Side-chain replacements in a minibinder for uracil phosphoribosyltransferase

The target was bacterial uracil phosphoribosyltransferase.

Target sequence: MVPQLHVVDHALLAHRLASLRDAATPSARFRRLLAEIGALLTMEATRGLPTVTARVTTPLTEMDHRMLAAPEPVLVAVLRAGLGLMEGGMQVLPEAPVGHVGLVRDEHTLKPSQYMLRMPPEVKTRGAILFDPMLATGGSAIAAVQRVKEAGAPHLRFVCVVAAPEGVAKLAAAHPDVPIFTAALDEKLDHRGFIVPGLGDAGDRCFGTE

Starting binder sequence: RDLSDVTGALVPPSQEGNTITYTADFFREDADGNYLVLMRRVTRFELTDDQIDNPDPADLDWDNARWEKVDPGEEIRR

Predicted complex (target, then binder):
């Protein structure tokens, strides 16, 4: 059995998450916290990136030093809420190209329908990190991962802030090769599919639309 | 309840007759190096006669899967 979910345990992440969850946190601060959390999660999600030894010349001497063996993975936001989280990812991986996936719930099938896919061609060689703050029912996550795989990504990681056990199970069943990184595993989904305790609607809180 | 430093994985499915069961376990390593299961979710599919001998996960309706909460008790994993 290979672990697919990684709940990141760090005091600074937990501290920020408390403020992100707080209902009183205004939109501008929510957006800033979301980016900071994205940076912390991206550092953890890239822990295993391969390195090589390269020569570095300091002002004092030459030395051998670890450097990334390959270009940085592509960063992909699941719109809208993933934009705020990916902002933190871009701070950690500033040379990464960026892609976007837009999904909307089809009213007849109740399944995700794609309204946008913009992917840099480098995704075919660099792989991708997907960003979506909420892994709730898993439907959007599954569809987004599928679309990025169809664009040619050879490997993917999924980064979210809060996840429900139901969404984790569903994503892991559909895409067992995609590790999931989150700041918290919450208790459940409610009858509407919202994560509980959760943090509300990340898109609305991030951008001030409710 | 403390859910920090938790790992989650899908357990290999079990099958009894027409029913195939998938289990998602969420667990943490304790101080003794044992994996304590903290949460469990289970979903089941009914297989057709053609599927019973060699069920293919790709043929299952994951989109409509209902994940049931199951109390793991004090189950420990190696």
């Amino acid at each position: 059995m290979v672990p697919q979910l990684h709940v990141v345990d760090h005091a600074l992440l937990a501290h920020r998450l408390a403020s992100l969850r707080d209902a009183a946190t205004p939109s501008a601060r929510f957006r800033r916290l979301l980016a900071e959390i994205g940076a912390l999660l991206t550092m953890e999600a890239t822990r295993g990136l391969p390195t090589v030894t390269a020569r570095v010349t300091t002002p004092l001497t030459e030395m051998d030093h670890r450097m990334l063996a390959a270009p940085e993975p592509v960063l992909v936001a699941v719109l809208r809420a993933g934009l705020g989280l990916m902002e933190g990812g871009m701070q950690v991986l500033p040379e990464a190209p960026v892609g976007h996936v837009g999904l909307v719930r089809d009213e007849h099938t109740l399944k995700p329908s794609q309204y946008m896919l913009r992917m840099p061609p480098e995704v075919k060689t660099r792989g991708a990190i997907l960003f979506d703050p909420m892994l709730a029912t898993g439907g959007s996550a599954i569809a987004a991962v599928q679309r990025v795989k169809e664009a040619g990504a050879p490997h993917l990681r999924f980064v979210c802030v809060v996840a429900a056990p139901e969404g984790v199970a569903k994503l892991a069943a559909a895409h067992p090769d995609v590790p999931i990184f989150t700041a918290a595993l919450d208790e459940k989904l409610d009858h509407r599919g919202f994560i509980v305790p959760g943090l509300g609607d990340a898109g609305d809180r991030c951008f001030g639309t409710e | 309840r403390d859910l920090s430093d938790v790992t989650g994985a899908l357990v290999p499915p079990s099958q009894e007759g027409n029913t195939i069961t998938y289990t998602a376990d969420f667990f943490r390593e304790d101080a003794d190096g044992n994996y304590l299961v903290l949460m469990r979710r289970v979903t089941r599919f009914e297989l057709t006669d053609d599927q019973i001998d060699n069920p293919d996960p790709a043929d299952l309706d994951w989109d409509n899967a209902r994940w049931e909460k199951v109390d793991p008790g004090e189950e420990i994993r190696r």

All structures and binding outcomes described here were computed by a model, and none was measured.

1. The replacement W67Q, in a loop of the starting binder, gave a much higher predicted affinity. Trp67 had rested against Glu166 and Ala169 on a target helix. Gln67 kept the contact with Glu166 and added a hydrogen bond to its backbone. Elsewhere, binder Thr7 gained a hydrogen bond to the backbone of target Leu5 and binder Tyr22 met target Ala173, while binder Val6 and Arg41 each lost a hydrogen bond. The bulky indole may have kept the rest of the binder from settling against the target. This design became the template, the running best on which the next replacements were made and judged.

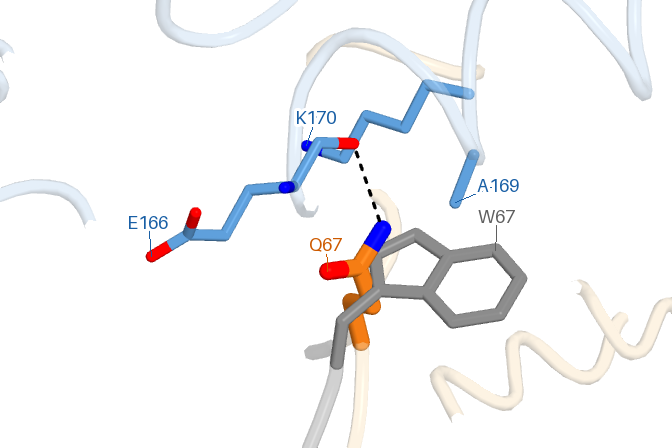
W67Q beside target Glu166, Ala169 and Lys170, with the old side chain in gray, the new one in orange and target residues in blue. The close-ups each come from a single predicted structure, whose polar contacts are dashed; a bond that most other predictions lack is treated as absent in the text.

2. G8A in the binder's first strand, combined with the reversal Q67W, made the design far less likely to bind, by the model. Gly8 had formed backbone hydrogen bonds with target Gln4 and Leu5; Ala8 touched Leu5 but kept only the bond to Gln4. Trp67 lay against target Ala169, Lys170 and Ala173, without glutamine's bond to Glu166, and binder Tyr22 and Pro57 lost their contacts with the same helix. The result agreed with a poor fit for tryptophan, although this pair alone could not separate the two replacements.

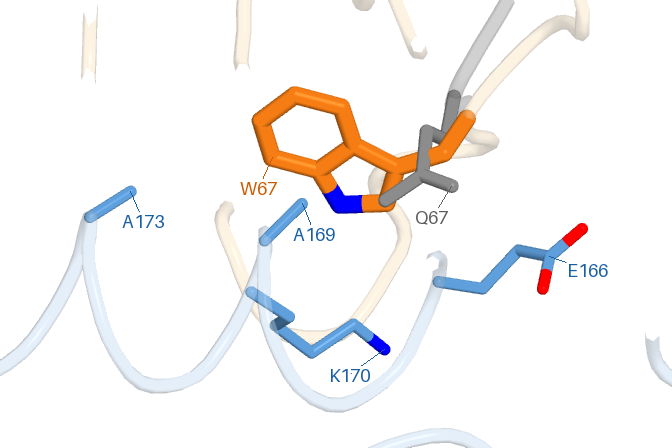
Q67W with target Glu166, Ala169, Lys170 and Ala173.

3. With Q67L, predicted affinity was essentially unchanged, and the template kept its glutamine. Leu67 gave up the hydrogen bond to the backbone of target Glu166 and instead leaned on Glu166 and Lys170. Both residues have methylene groups beneath their charged tips, and nonpolar contact with these may have made up for the missing bond. The advantage over tryptophan therefore seemed to owe more to size or shape than to polarity.

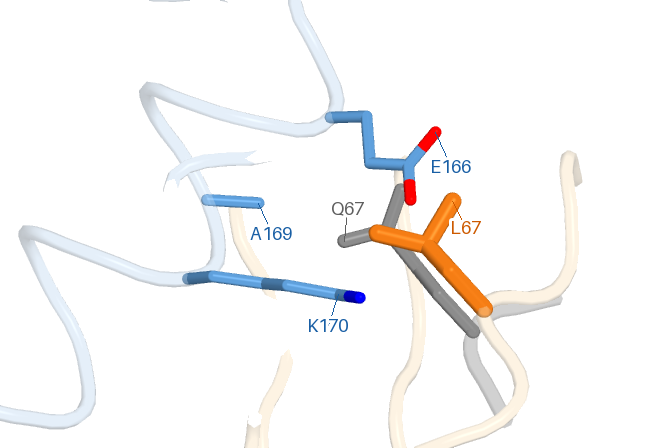
Q67L with target Glu166, Ala169 and Lys170.

4. The design carrying G8A and Q67I was more likely to bind, by the model. This time Ala8 preserved both backbone hydrogen bonds, to target Gln4 and Leu5, while adding a nonpolar contact with Leu5. Ile67, like leucine, traded glutamine's hydrogen bond for packing against target Glu166 and Lys170, and the backbone of binder Trp62 gained a hydrogen bond to Lys170. Neither replacement could take sole credit, but the design differed from design 2 only at position 67, where isoleucine was clearly preferred to tryptophan. Both replacements entered the template.

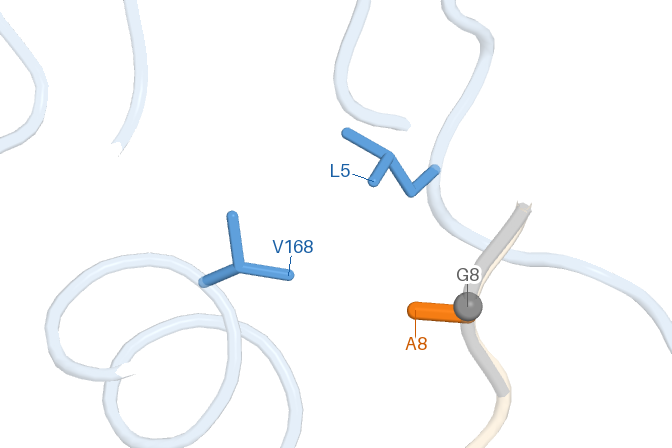
G8A with target Leu5 and Val168.

5. R1H and A8I together left predicted affinity much lower. Arg1, at the binder's amino terminus, had formed a salt bridge with target Glu187, whereas His1 found no lasting partner. Ile8 reached target Leu5 and Val168 but lost both backbone hydrogen bonds, and its neighbors Thr7 and Ala9 lost their packing against target Pro3 and Met1. A large branched side chain plausibly wedged the strand away from the target, though the share due to R1H was unresolved. The template was retained.

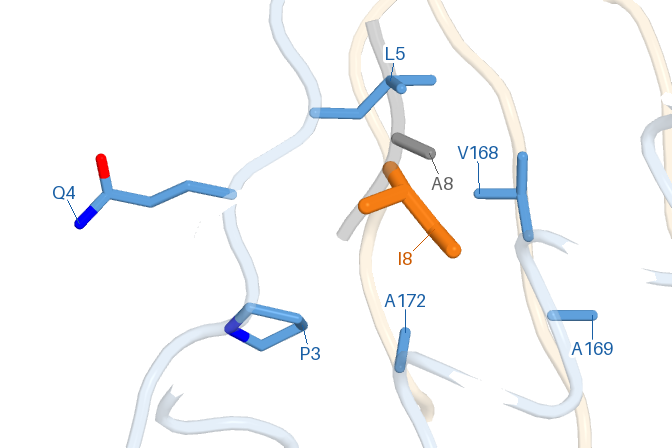
A8I among target Pro3, Gln4, Leu5, Val168, Ala169 and Ala172.

6. After the single replacement F26L, in the third strand, the model rated the binder far less likely to bind. Phe26 had covered a hydrophobic patch formed by target Leu5, Pro165, Val168 and Leu185. With leucine there, the complex could not be modelled reliably, so no new contacts could be assigned. Leucine is also hydrophobic, which suggested that the patch needed the reach and flat face of the ring. Phe26 stayed.

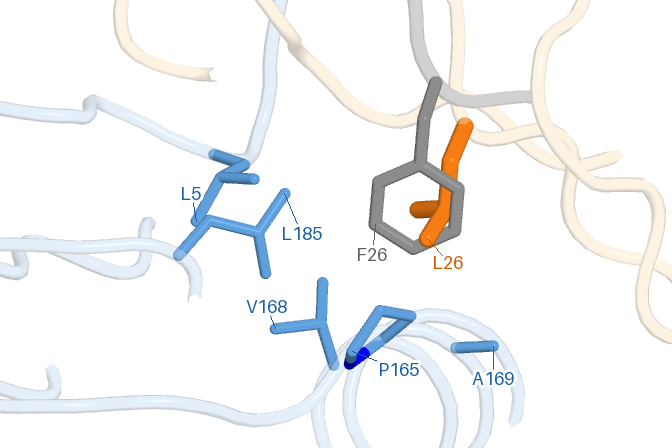
F26L with target Leu5, Pro165, Val168, Ala169 and Leu185.

7. Pairing R1F with T7R lowered predicted affinity. Phe1 lay against target Glu187 but, being uncharged, could not maintain the salt bridge. In the first strand, Arg7 still touched target Pro3, yet lacked the hydrogen bond that threonine had made to the backbone of Leu5. Either lost interaction, or the greater length of arginine at position 7, could have contributed. Neither replacement was kept.

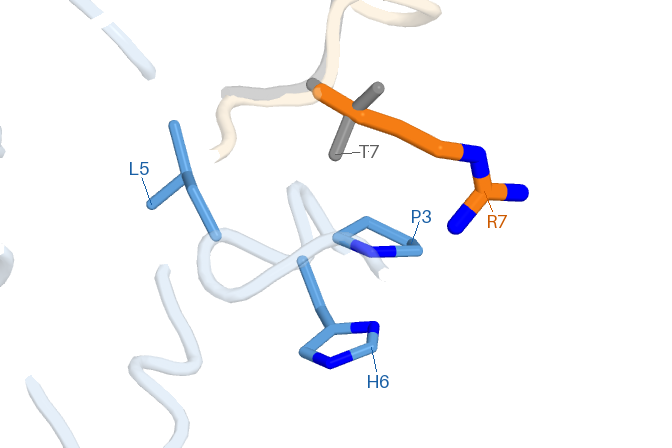
T7R with target Pro3, Leu5 and His6.

8. F27M and R41K, in the third and fourth strands, yielded a design less likely to bind, by the model. Met27 contacted target Met1, as phenylalanine had. Arg41 had spanned target Pro165 and Ala169, but Lys41 reached only Ala169, perhaps because it lacked the broad, flat guanidinium group. Binder Arg1 also lost its salt bridge, and binder Arg77 parted from target Met1. The cost could not be divided between the replacements, and the template stood.

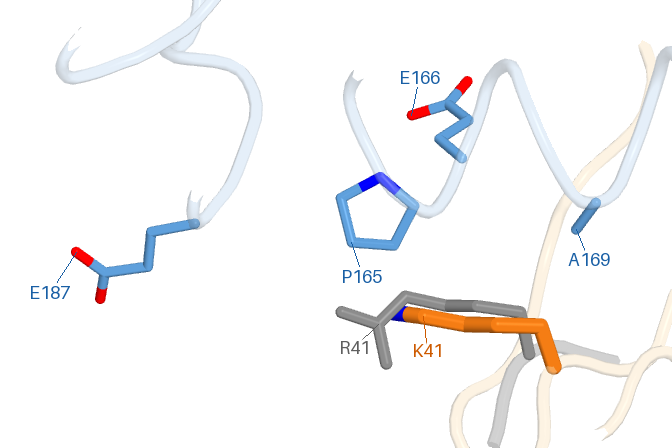
R41K with target Pro165, Glu166, Ala169 and Glu187.

9. For T7D with F26Y, predicted affinity was far lower, and the pair was dropped. Thr7 had engaged target Pro3 and the Leu5 backbone, and Phe26 the hydrophobic patch, but the new design had no dependable placement from which to read contacts. Burying a tyrosine hydroxyl among nonpolar residues is generally costly, and aspartate is a poor strand former, so either replacement might have been responsible.

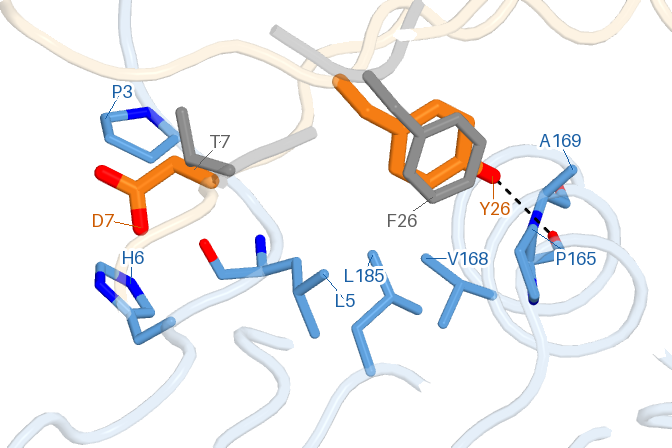
F26Y and T7D with target Pro3, Leu5, His6, Pro165, Val168, Ala169 and Leu185.

10. T7W alone made binding much less likely in the model. Trp7 remained against target Pro3, but threonine's hydrogen bond to the Leu5 backbone disappeared, as did the salt bridge between binder Arg1 and target Glu187. Design 7 had lost the same interactions at a smaller cost, so the contacts did not fully explain the drop. The indole may have been too large for a place where the two backbones ran close together. The template kept Thr7.

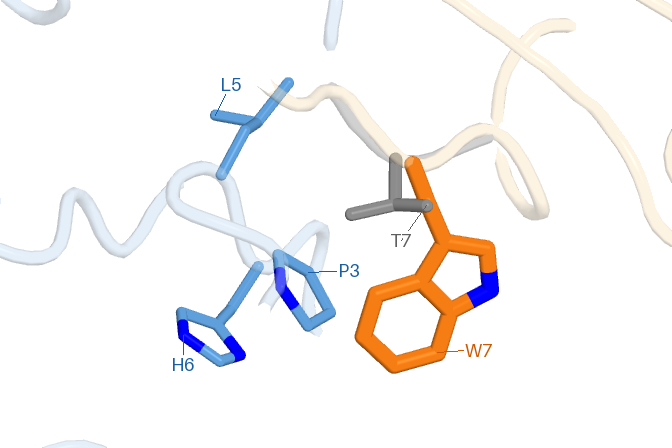
T7W with target Pro3, Leu5 and His6.

11. Two loop replacements, V11M and D63Y, brought predicted affinity down sharply. In the template, Val11 had only grazed target Met1, and Asp63 had only grazed target Gly139. The model could not settle on a bound arrangement for the new design, and such marginal contacts did not explain why. Larger side chains might have crowded the interface or altered the loops. Both replacements were discarded.

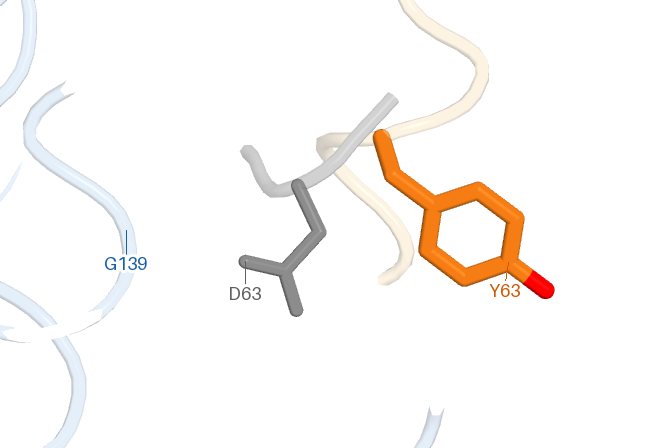
D63Y near target Gly139, with the variant laid onto the template's pose.

12. The combination of A8V and P57W was far less likely to bind, by the model, and was not carried forward. Ala8 had paired with the backbone of target Gln4 and Leu5, while Pro57, in a loop, had touched target Ala174. No trustworthy complex emerged to show what took their place. Valine branches close to the backbone, as isoleucine did in design 5, and may likewise have obstructed strand pairing, but exchanging a rigid proline for tryptophan could also have done the damage.

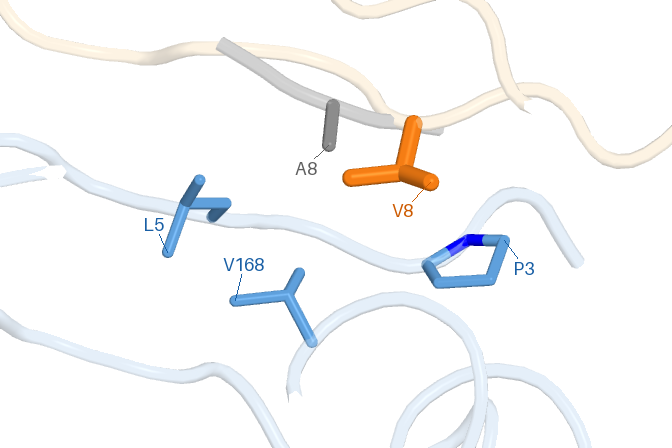
A8V with target Pro3, Leu5 and Val168.

13. T7S together with R41Y raised predicted affinity. Tyr41 kept arginine's contacts with target Pro165 and Ala169 and added Glu166, suggesting that a flat ring suited the start of this helix. Ser7 stayed against target Pro3, which binder Phe27 now touched as well. The hydrogen bond from position 7 to target Leu5 and the salt bridge from binder Arg1 were both absent, so neither was indispensable, and bulk became the likelier explanation for T7W. The two replacements were not tested apart, and both passed into the template.

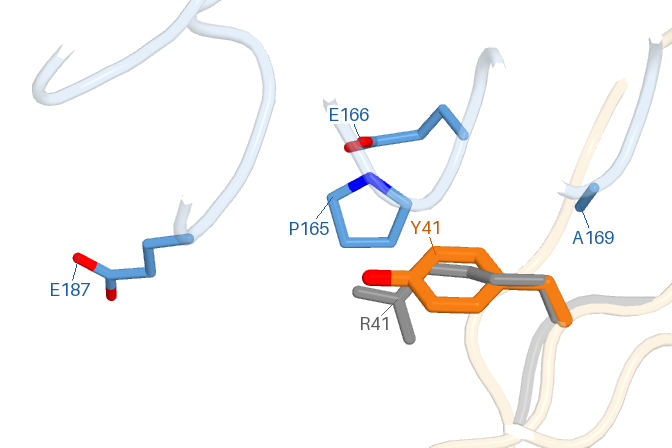
R41Y with target Pro165, Glu166, Ala169 and Glu187.

14. With F27Y and M39G, the model judged the design less likely to bind. Tyr27 touched target Met1, whereas Phe27 had touched Pro3. Met39, in the fourth strand, had rested on target Pro165, and glycine left no persistent contact there. Removing the side chain probably uncovered nonpolar surface and may have loosened the strand, although a cost from F27Y was not excluded. The template was unchanged.

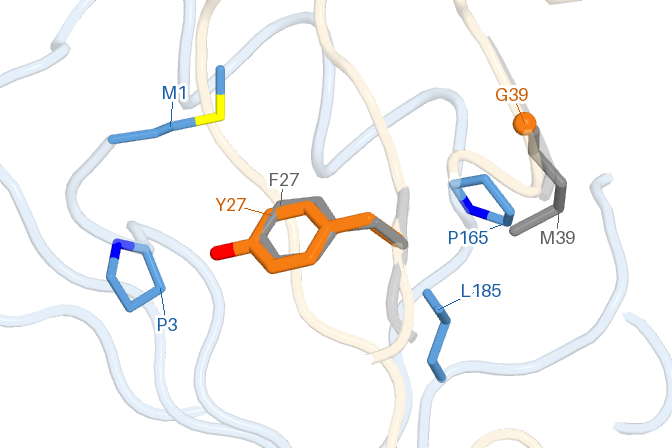
F27Y and M39G with target Met1, Pro3, Pro165 and Leu185.

15. I76V made no appreciable difference to predicted affinity. The position lay in a loop near the binder's carboxyl terminus, where neither isoleucine nor valine held a lasting contact with the target. Trimming one carbon there presumably left the interface alone. Ile76 was retained.

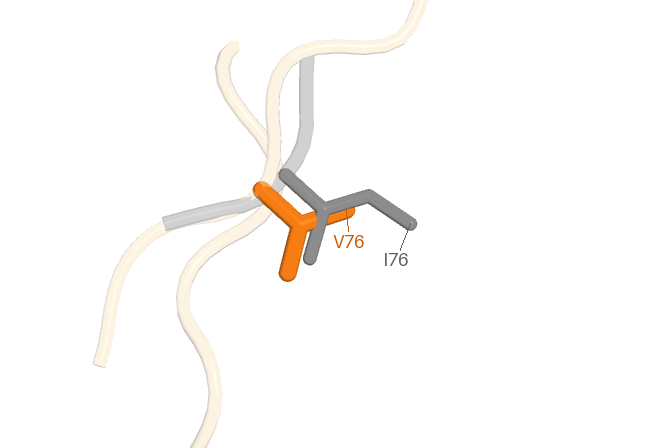
I76V, with no target residue close enough to be drawn.

16. F27Y combined with A58L was about as likely to bind as the template, by the model, and was not adopted. Tyr27 again exchanged target Pro3 for Met1. Ala58, in a loop, had only brushed target Gln146, whereas Leu58 packed against Ala174 and His175. Against this gain, binder Ala8 lost its hydrogen bond to target Leu5, and binder Tyr41 and Pro57 lost contact with target Ala169 and Ala174, respectively. The result pointed toward M39G as the liability in design 14, unless Leu58 had masked a penalty from tyrosine.

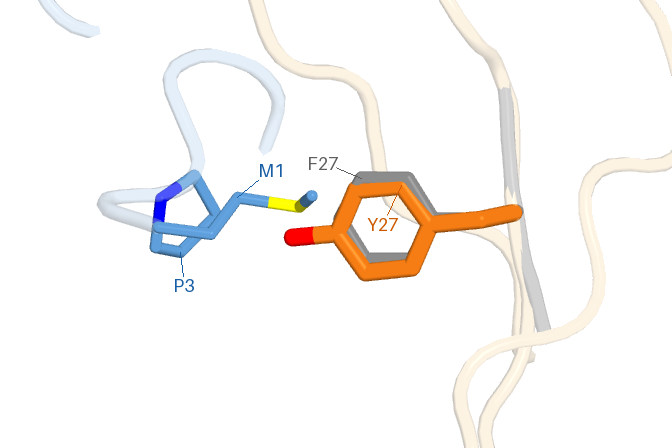
F27Y with target Met1 and Pro3.

Design 13 was the best overall. It differed from the start by T7S, G8A, R41Y and W67I, its predicted affinity was much higher, and its interface was modelled with confidence.

Final binder sequence: RDLSDVSAALVPPSQEGNTITYTADFFREDADGNYLVLMRYVTRFELTDDQIDNPDPADLDWDNARIEKVDPGEEIRR

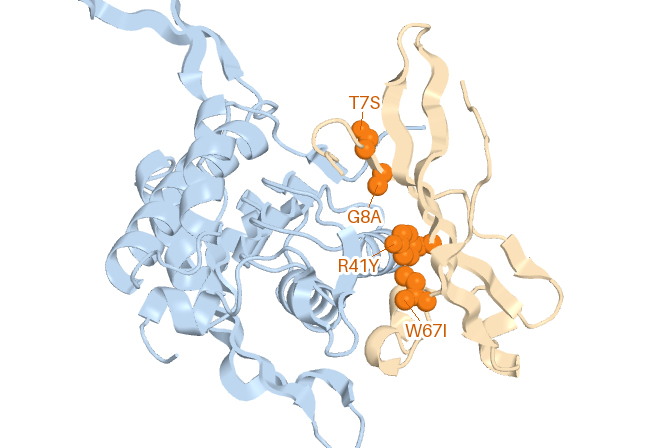
The whole final complex, with the target in pale blue, the binder in pale orange and the side chains that differ from the start as orange spheres.

The predictions favored a binder that paired its first strand with the backbone of target Gln4 and Leu5 while covering the adjacent nonpolar surface. Along that strand they favored small side chains: serine or threonine at position 7, and alanine or glycine at position 8. At the center they favored Phe26 on target Leu5, Pro165, Val168 and Leu185, supported by Met39 and Tyr41 around target Pro165. Binder Leu10, Tyr22, Ala24, Pro57 and Trp62 covered the target helix from Ala169 to Ala174, and position 67 was best served by a medium-sized side chain such as isoleucine, leucine or glutamine.

The clearest things to avoid, by the model, were tryptophan at binder positions 7 and 67 and leucine at 26. Paired replacements also cast doubt on branched residues at 8, charged residues at 7, tyrosine at 26, glycine at 39 and lysine at 41, and on added bulk at loop positions 11, 57 and 63. Overall, the predictions favored intact backbone pairing and closely fitted nonpolar contacts over any single salt bridge or side-chain hydrogen bond.